# Shaping an antibody Fv against a Spo0A C-terminal domain protein

A phenylalanine in a target loop is the landmark of this site, with the starting antibody's heavy-chain CDRs gathered around it. The target is a sporulation initiation factor Spo0A C-terminal domain-containing protein from Oscillospiraceae.

Target sequence: MDVTCEIEKNRQAEVVLACLGIARRYQGWRYIKTALEWALAGWEPDREVFIRLGVTYRVSAASVKQSVSRALWQARVHRPEELAYMTFYVDGTPNRTRRQLCALCTWLRAFEPVCVGNGVFRWRLRE

Starting Fv: VH: EVQLVESGGGLVQPGGSLRLSCAASGYTFRFSWMHWVRQAPGKGLEWVGYNVAISGSTNYNEKFKGRFTISSDKSKNTAYLQMNSLRAEDTAVYYCSRYDFFDLRDYWGQGTLVTVSS VL: DIQMTQSPSSLSASVGDRVTITCRASQAIGSRLAWYQQKPGKAPKLLIYSASSLETGVPSRFSGSGSGTDFTLTISSLQPEDFATYYCQEHYLGILTFGQGTKVEIK

This is the structural model for those sequences.
Amino acid sequence: MDVTCEIEKNRQAEVVLACLGIARRYQGWRYIKTALEWALAGWEPDREVFIRLGVTYRVSAASVKQSVSRALWQARVHRPEELAYMTFYVDGTPNRTRRQLCALCTWLRAFEPVCVGNGVFRWRLRE
Amino acid sequence: EVQLVESGGGLVQPGGSLRLSCAASGYTFRFSWMHWVRQAPGKGLEWVGYNVAISGSTNYNEKFKGRFTISSDKSKNTAYLQMNSLRAEDTAVYYCSRYDFFDLRDYWGQGTLVTVSS
Amino acid sequence: DIQMTQSPSSLSASVGDRVTITCRASQAIGSRLAWYQQKPGKAPKLLIYSASSLETGVPSRFSGSGSGTDFTLTISSLQPEDFATYYCQEHYLGILTFGQGTKVEIK
């Protein structure tokens, strides 16, 4: 009974950011999007994610982490349940910013968004 | 289809221990949020805690912290509730439960009865 | 710590009656509320999620309303199979809190 349409892979990182309510004006938006795109392209998320982003954007890893943390804080305030589900409840752990980003990458590697009409998305396990 | 089956209930003396199992089938277990909920005879539902298999994230109702441990084994698609230092008031039917975010559907096992009595 | 208080604790009604059960949260919970039905000897069954969204396969005579602290489950025309205990449940970040339950008895 579900009417679904597939979303092109190059737009799926933005669907994650939209589901989390993260606005494009946050610098962390770009960093999270890039990490998600790397994950879709085959990179497994790891503890060096902020270093890799720092090299890419020519900023310090600490600046990347701070920007990502600020963006994820917005998601926690506005979409706390979505953030919790999509990060597999890692919110209360040490180094949560890195773990949350890596968990979002794991989510998008495992699940794809599908449109079910009226701007509504569902998540399904990738084949 | 999705099934959750609890096992491991039975009669145990006060101070004893028991491990409950929740065997899952019909879905991808590693991404599941598994809750344990209990119900004493004639009483309401009481949340015990959860475990998320992939992250290892675990949380408990403060009432049970230190006595109960929730865990899972992804290779066996099974969640566990280890109960120690059992008391008469722990007598209840214990359910495992999950909400499947992907099909927006609730799943419960049939429950397993734990009786703590001399 | 959120406390969920249901009202009434029990009620008796006839087939065809409109039944209303209320649930009050000790602080605002937005729409993070579900309603469950439990028949004797059975596991609970989800009826309503997100305060007002009907679960798949649940008859349309069930409806939920409310936001914030005050929530209502309504059965528009009670049927014999609706004899059960009803629980509200708040959820937040994986933590679940149940109301004490409302037993609905059919005369």

Numbering runs sequentially along each chain, not by an antibody scheme. All structures here are computed, and each change in binding reflects how a prediction rates that mutant's interface, with nothing measured.

That landmark, target Phe88, initially meets heavy-chain Phe31, Trp33, Val52, Ile54 and Ser55. CDR-H3 covers target Tyr85 and an aromatic patch of Trp107, Phe111 and Trp123, while the light chain reaches target Pro80, Glu81 and Tyr89.

## The Phe88 loop and the helix before it

The first mutant combines heavy-chain Ser55Thr with light-chain Tyr92Arg/Leu93Val/Gly94Leu, and predicted affinity falls sharply. In the starting design, heavy-chain Ser55 hydrogen-bonds to the backbone of target Phe88, while the backbones of light-chain Leu93 and Gly94 bond to target Glu81 and Tyr89, respectively. The mutant cannot be placed reliably, so its contacts are unknown. Replacing glycine may strain CDR-L3, but no single substitution can be blamed. The starting design remains the current lead.

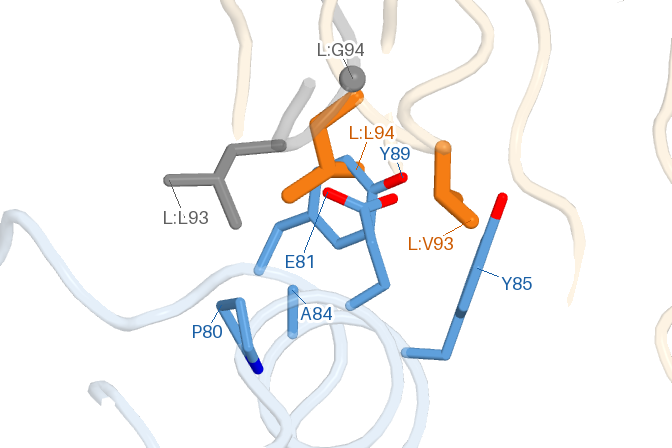
Light-chain Leu93Val/Gly94Leu is overlaid on the earlier pose near target Pro80, Glu81 and Tyr89, with old side chains gray, new ones orange and target residues blue. Throughout, dashed lines are the polar contacts of just the one model drawn; the text follows the consensus of the predictions, so the two can differ.

Heavy-chain Ile54Tyr, in CDR-H2, is predicted to be neutral. Tyrosine keeps the isoleucine's contact with target Phe88 and reaches further to touch and hydrogen-bond with target Thr106. That bond may only repay the cost of taking polar groups out of water. The substitution is not kept.

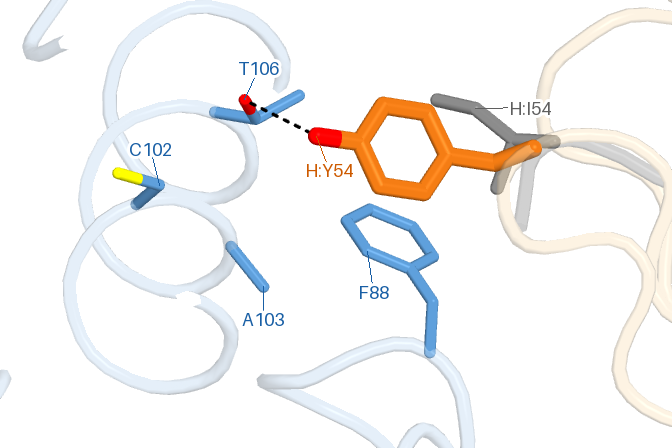
Heavy-chain Ile54Tyr is shown with target Phe88, Cys102, Ala103 and Thr106.

With heavy-chain Phe31Met/Tyr50Asp/Ile54Phe/Phe101Ala, the Fv is far less likely to bind, by the model. In the current lead, heavy-chain Phe31 lies against target Phe88, Ala110, Phe111 and Leu125, while heavy-chain Tyr50 and Phe101 meet target Tyr89 and Tyr85, respectively. No trustworthy pose emerges for the mutant, which is dropped. Removing these rings and bringing a charge to a largely nonpolar surface is a plausible cause.

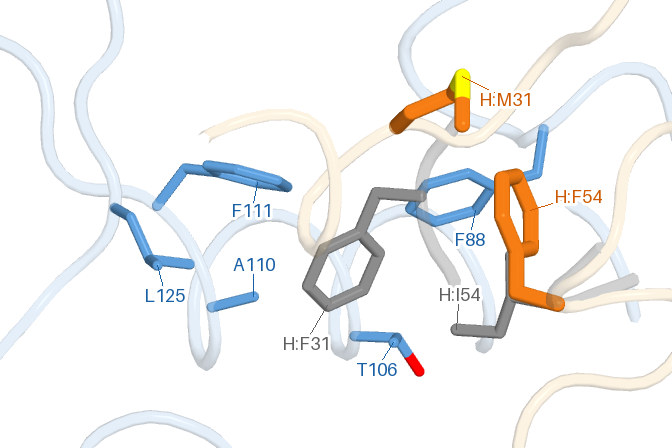
Heavy-chain Phe31Met/Ile54Phe is superimposed on the earlier pose beside target Phe88, Ala110, Phe111 and Leu125.

Heavy-chain Phe101Leu leaves predicted affinity essentially unchanged. Leucine rests against target Tyr85 as phenylalanine does, which suggests that this CDR-H3 position can manage with nonpolar bulk and no ring. The current lead keeps its phenylalanine.

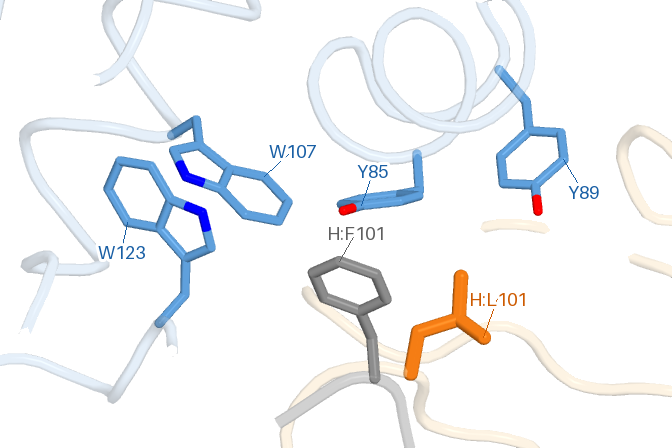
Heavy-chain Phe101Leu appears among target Tyr85, Tyr89, Trp107 and Trp123.

Heavy-chain Val52Thr/Ser55Leu/Phe101Val together with light-chain Tyr92Met is expected to reduce affinity greatly. Its placement is too uncertain to read, so only the old contacts offer clues. Heavy-chain Val52 gives target Phe88 and Tyr89 a nonpolar neighbor, which threonine would make more polar. Leucine lacks the hydroxyl of heavy-chain Ser55, and valine has less reach toward target Tyr85 than heavy-chain Phe101. Any of these could contribute, and the set is discarded.

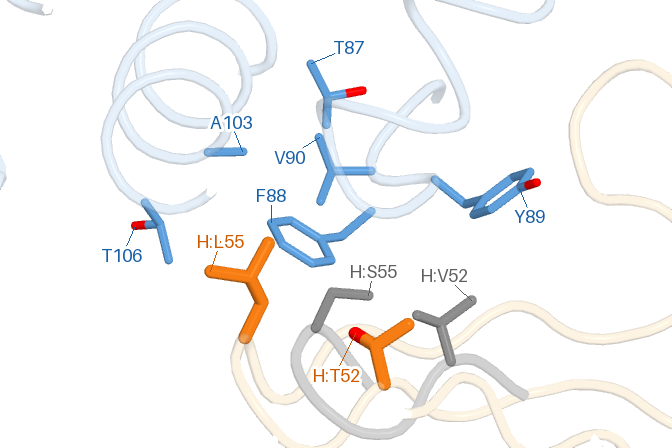
Heavy-chain Val52Thr/Ser55Leu is drawn with target Thr87, Phe88, Tyr89 and Val90.

## The Trp123 strand and the CDR-L3 edge

Predicted affinity rises with heavy-chain Asp103Asn. The CDR-H3 aspartate has no consistent target partner, whereas asparagine lies against target Arg122 and hydrogen-bonds to the backbone of target Trp123. An amide can donate a hydrogen bond where a carboxylate cannot, which may suit this strand.

Neighboring contacts shift too, and may share in the gain. Heavy-chain Phe101 picks up target Glu81 and bonds through its backbone to target Tyr85, while heavy-chain Phe102 trades target Phe111 for Met86. This mutant becomes the current lead.

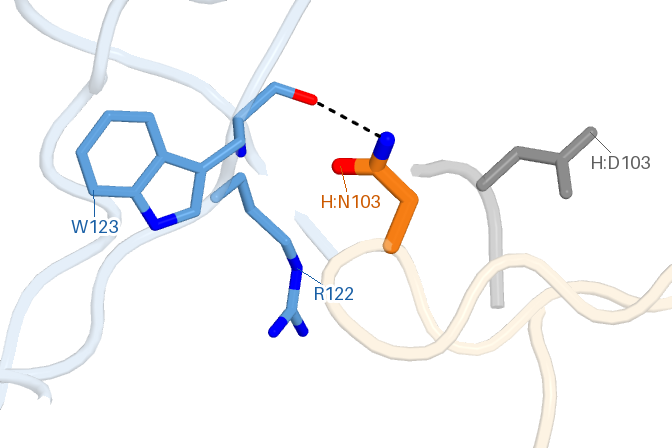
Heavy-chain Asp103Asn is shown beside target Arg122 and Trp123.

Light-chain Gly94Arg is predicted to be strongly deleterious. The glycine only grazes target Tyr89 in the current lead, and the mutant has no dependable pose. With so little direct contact to lose, the likelier explanation is that CDR-L3 needs glycine's small size or backbone freedom. That would also fit the earlier mutant carrying leucine here. Glycine stays.

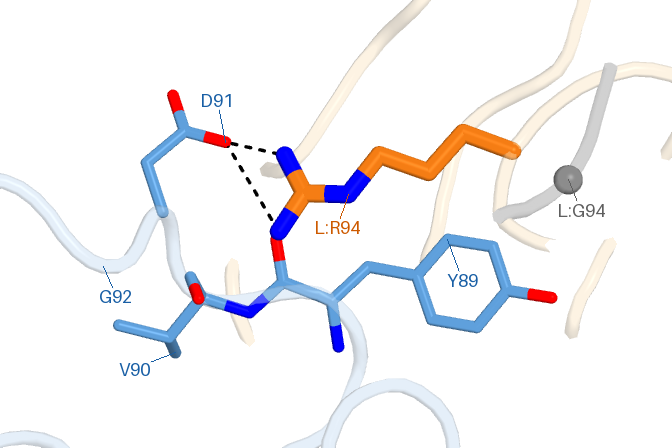
Light-chain Gly94Arg is drawn with target Tyr89, Val90, Asp91 and Gly92.

Light-chain Tyr92Arg, this time alone, is expected to enhance affinity. Tyrosine sits against target Glu81 in the current lead, and arginine only brushes it. The opposite charges may attract, although no salt bridge is seen. Elsewhere, heavy-chain Trp33 and light-chain Leu93 gain contact with target Val90, while heavy-chain Phe31 loses target Leu125 and heavy-chain Ser57 loses its bond to the backbone of target Tyr89. The arginine is carried forward, showing that a rejected combination can contain a substitution that helps in another background.

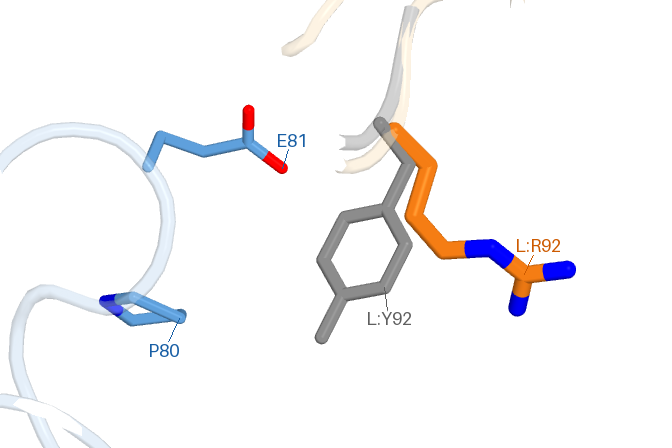
Light-chain Tyr92Arg appears next to target Pro80 and Glu81.

## The Phe111 patch and the heavy-chain loops

Heavy-chain Tyr27Ala/Phe31Tyr/Ser32Tyr/Ser57Ala is predicted to be beneficial. In CDR-H1, Ala27 gives up contact with target Leu125, but Tyr31 takes it over while retaining target Phe88, Ala110 and Phe111. Heavy-chain Tyr32 reaches target Phe111 where serine had no lasting contact, and heavy-chain Ala57 still meets target Tyr89.

Heavy-chain Trp33 and Asn103 also regain target Tyr89 and Arg122, respectively, while heavy-chain Asp100 and Phe101 lose hydrogen bonds to target Tyr85. Fuller aromatic coverage of the nonpolar patch is a reasonable explanation, though no substitution is tested alone. The whole set enters the current lead.

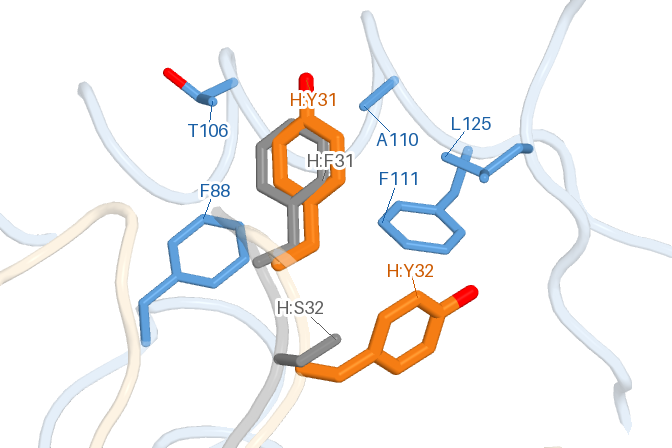
Heavy-chain Phe31Tyr/Ser32Tyr is shown with target Phe88, Ala110, Phe111 and Leu125.

Combining heavy-chain Tyr50Asp/Ser55Thr/Asn103Arg with light-chain Thr56Ile makes predicted affinity fall steeply. Heavy-chain Thr55 preserves serine's interactions with target Phe88, but heavy-chain Asp50 loses a faint contact with target Val90. Heavy-chain Arg103 gives up the bond to target Trp123 and instead bonds through its backbone to target Arg122.

Light-chain Ile56 now touches target Met1, one of several new contacts, while heavy-chain Trp33 loses target Ala84 and Val90 and heavy-chain Tyr31 loses target Leu125. The additions seem not to offset the disturbed central packing, and the current lead stands.

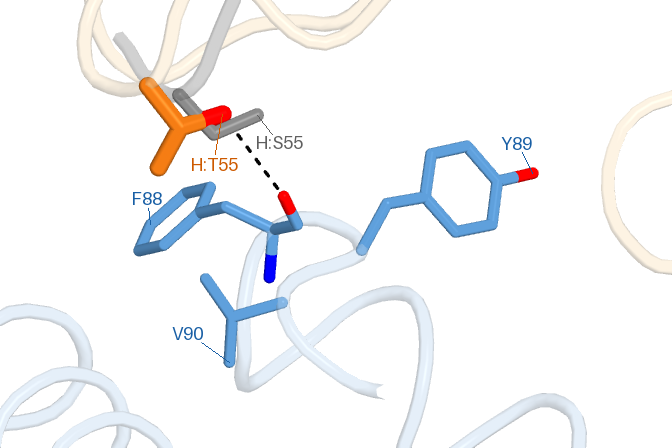
Heavy-chain Ser55Thr is drawn beside target Phe88, Tyr89 and Val90.

Heavy-chain Thr28Gln is expected to make little difference to affinity. Both side chains merely skim target Leu125, so a longer polar residue apparently finds nothing more at this edge of CDR-H1. Threonine is retained.

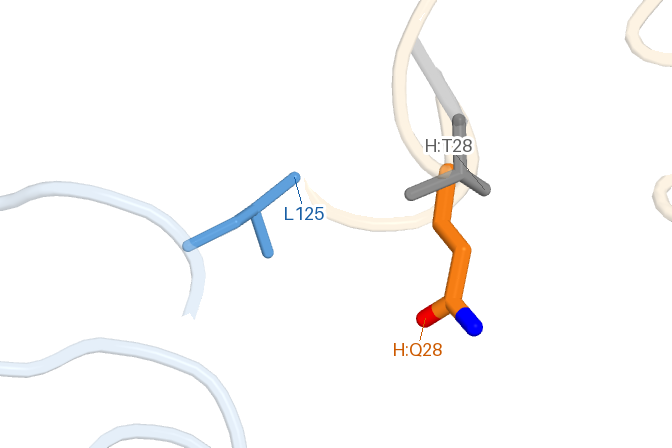
Heavy-chain Thr28Gln appears with target Leu125.

## Around Glu81, Phe88 and Arg122

The light-chain His91Asn mutant is about as likely to bind as the current lead, by the model. Either CDR-L3 residue makes only glancing contact with target Glu81 and Tyr85. Heavy-chain Trp33 loses its packing against target Phe88 and Tyr89 without an evident penalty, so the contacts do not fully explain the result. Histidine stays.

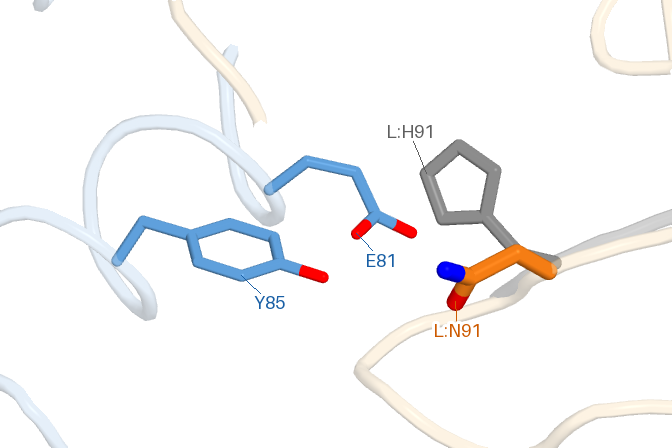
Light-chain His91Asn is shown near target Glu81 and Tyr85.

Heavy-chain Tyr32Phe/Tyr50Met/Ser55Arg plus light-chain Leu93Val is expected to reduce affinity. Heavy-chain Phe32 loses target Phe111, and heavy-chain Met50 remains marginal beside target Val90. Heavy-chain Arg55 keeps the backbone bond to target Phe88 and adds a bond to target Thr93, but brings its positive charge close to target Arg99.

The shorter light-chain Val93 exchanges target Pro80 and Val90 for Ala84 and Tyr85, and heavy-chain Trp33 loses target Tyr89. Repulsion and lost packing may both contribute. None of these substitutions is kept.

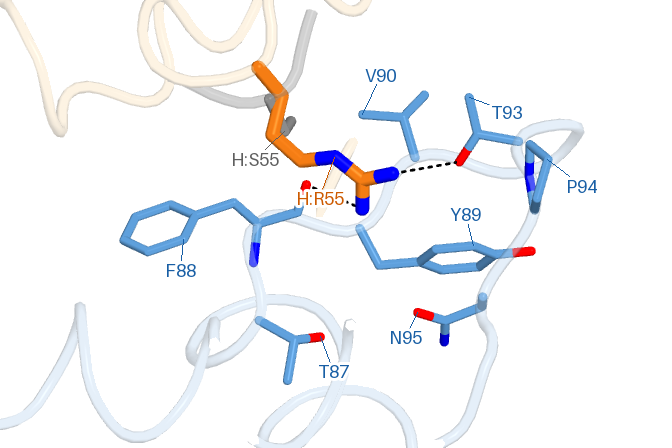
Heavy-chain Ser55Arg is drawn with target Phe88, Tyr89, Val90 and Thr93.

The reversion heavy-chain Asn103Asp is predicted to be neutral. Aspartate loses the packing against target Arg122 and the backbone bond to target Trp123, remaining just within reach of both. Those losses do not explain the unchanged result, and they suggest that asparagine's earlier advantage depends on the surrounding sequence. The current lead keeps asparagine.

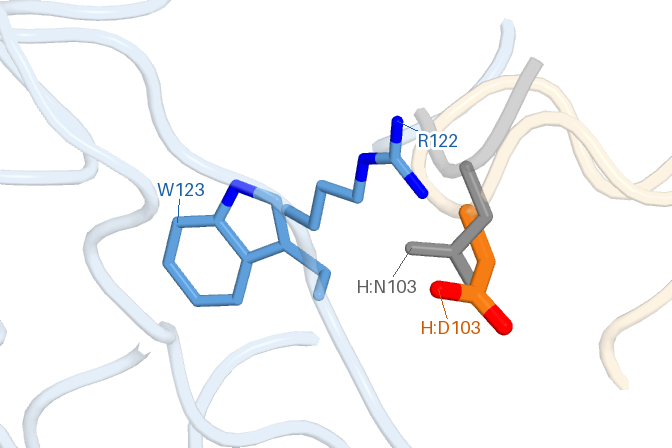
Heavy-chain Asn103Asp appears beside target Arg122 and Trp123.

## The interface as a whole

The best design overall carries heavy-chain Tyr27Ala/Phe31Tyr/Ser32Tyr/Ser57Ala/Asp103Asn and light-chain Tyr92Arg. By the model, it is far more likely to bind than the starting Fv, and its interface is predicted with confidence.

Final Fv: VH: EVQLVESGGGLVQPGGSLRLSCAASGATFRYYWMHWVRQAPGKGLEWVGYNVAISGATNYNEKFKGRFTISSDKSKNTAYLQMNSLRAEDTAVYYCSRYDFFNLRDYWGQGTLVTVSS VL: DIQMTQSPSSLSASVGDRVTITCRASQAIGSRLAWYQQKPGKAPKLLIYSASSLETGVPSRFSGSGSGTDFTLTISSLQPEDFATYYCQEHRLGILTFGQGTKVEIK

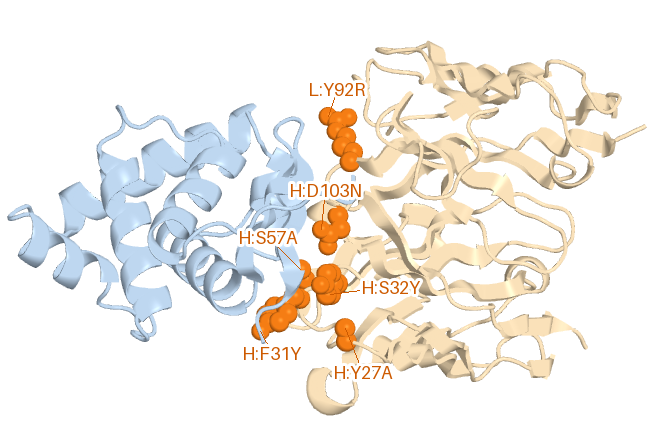
The final complex shows the target in pale blue and the binder in pale orange, with side chains that differ from the start as orange spheres.

The predictions favor broad aromatic and nonpolar coverage of this site. Heavy-chain Tyr31 and Tyr32 cover target Phe111, and heavy-chain Trp33 spans target Tyr85 and the Phe88 loop. Heavy-chain Val52, Ile54 and Ser55 surround target Phe88, with the small polar serine bonding to its backbone. In CDR-H3, Tyr99, Phe101 and Phe102 gather on target Tyr85, and the last also reaches target Trp107 and Trp123. Tyrosine at heavy-chain 54 and leucine at heavy-chain 101 are tolerated.

Toward the edges, the predictions favor arginine at light-chain 92 near target Glu81, followed by a leucine that reaches target Pro80 and Val90, and then glycine. Asparagine suits heavy-chain 103, although aspartate does about as well in the final background.

The clearest thing to avoid is a large side chain at light-chain 94. With less certainty, because the evidence comes from combined substitutions, the predictions also disfavor removing several interface rings at once, placing aspartate at heavy-chain 50, and bringing a positive charge near target Arg99.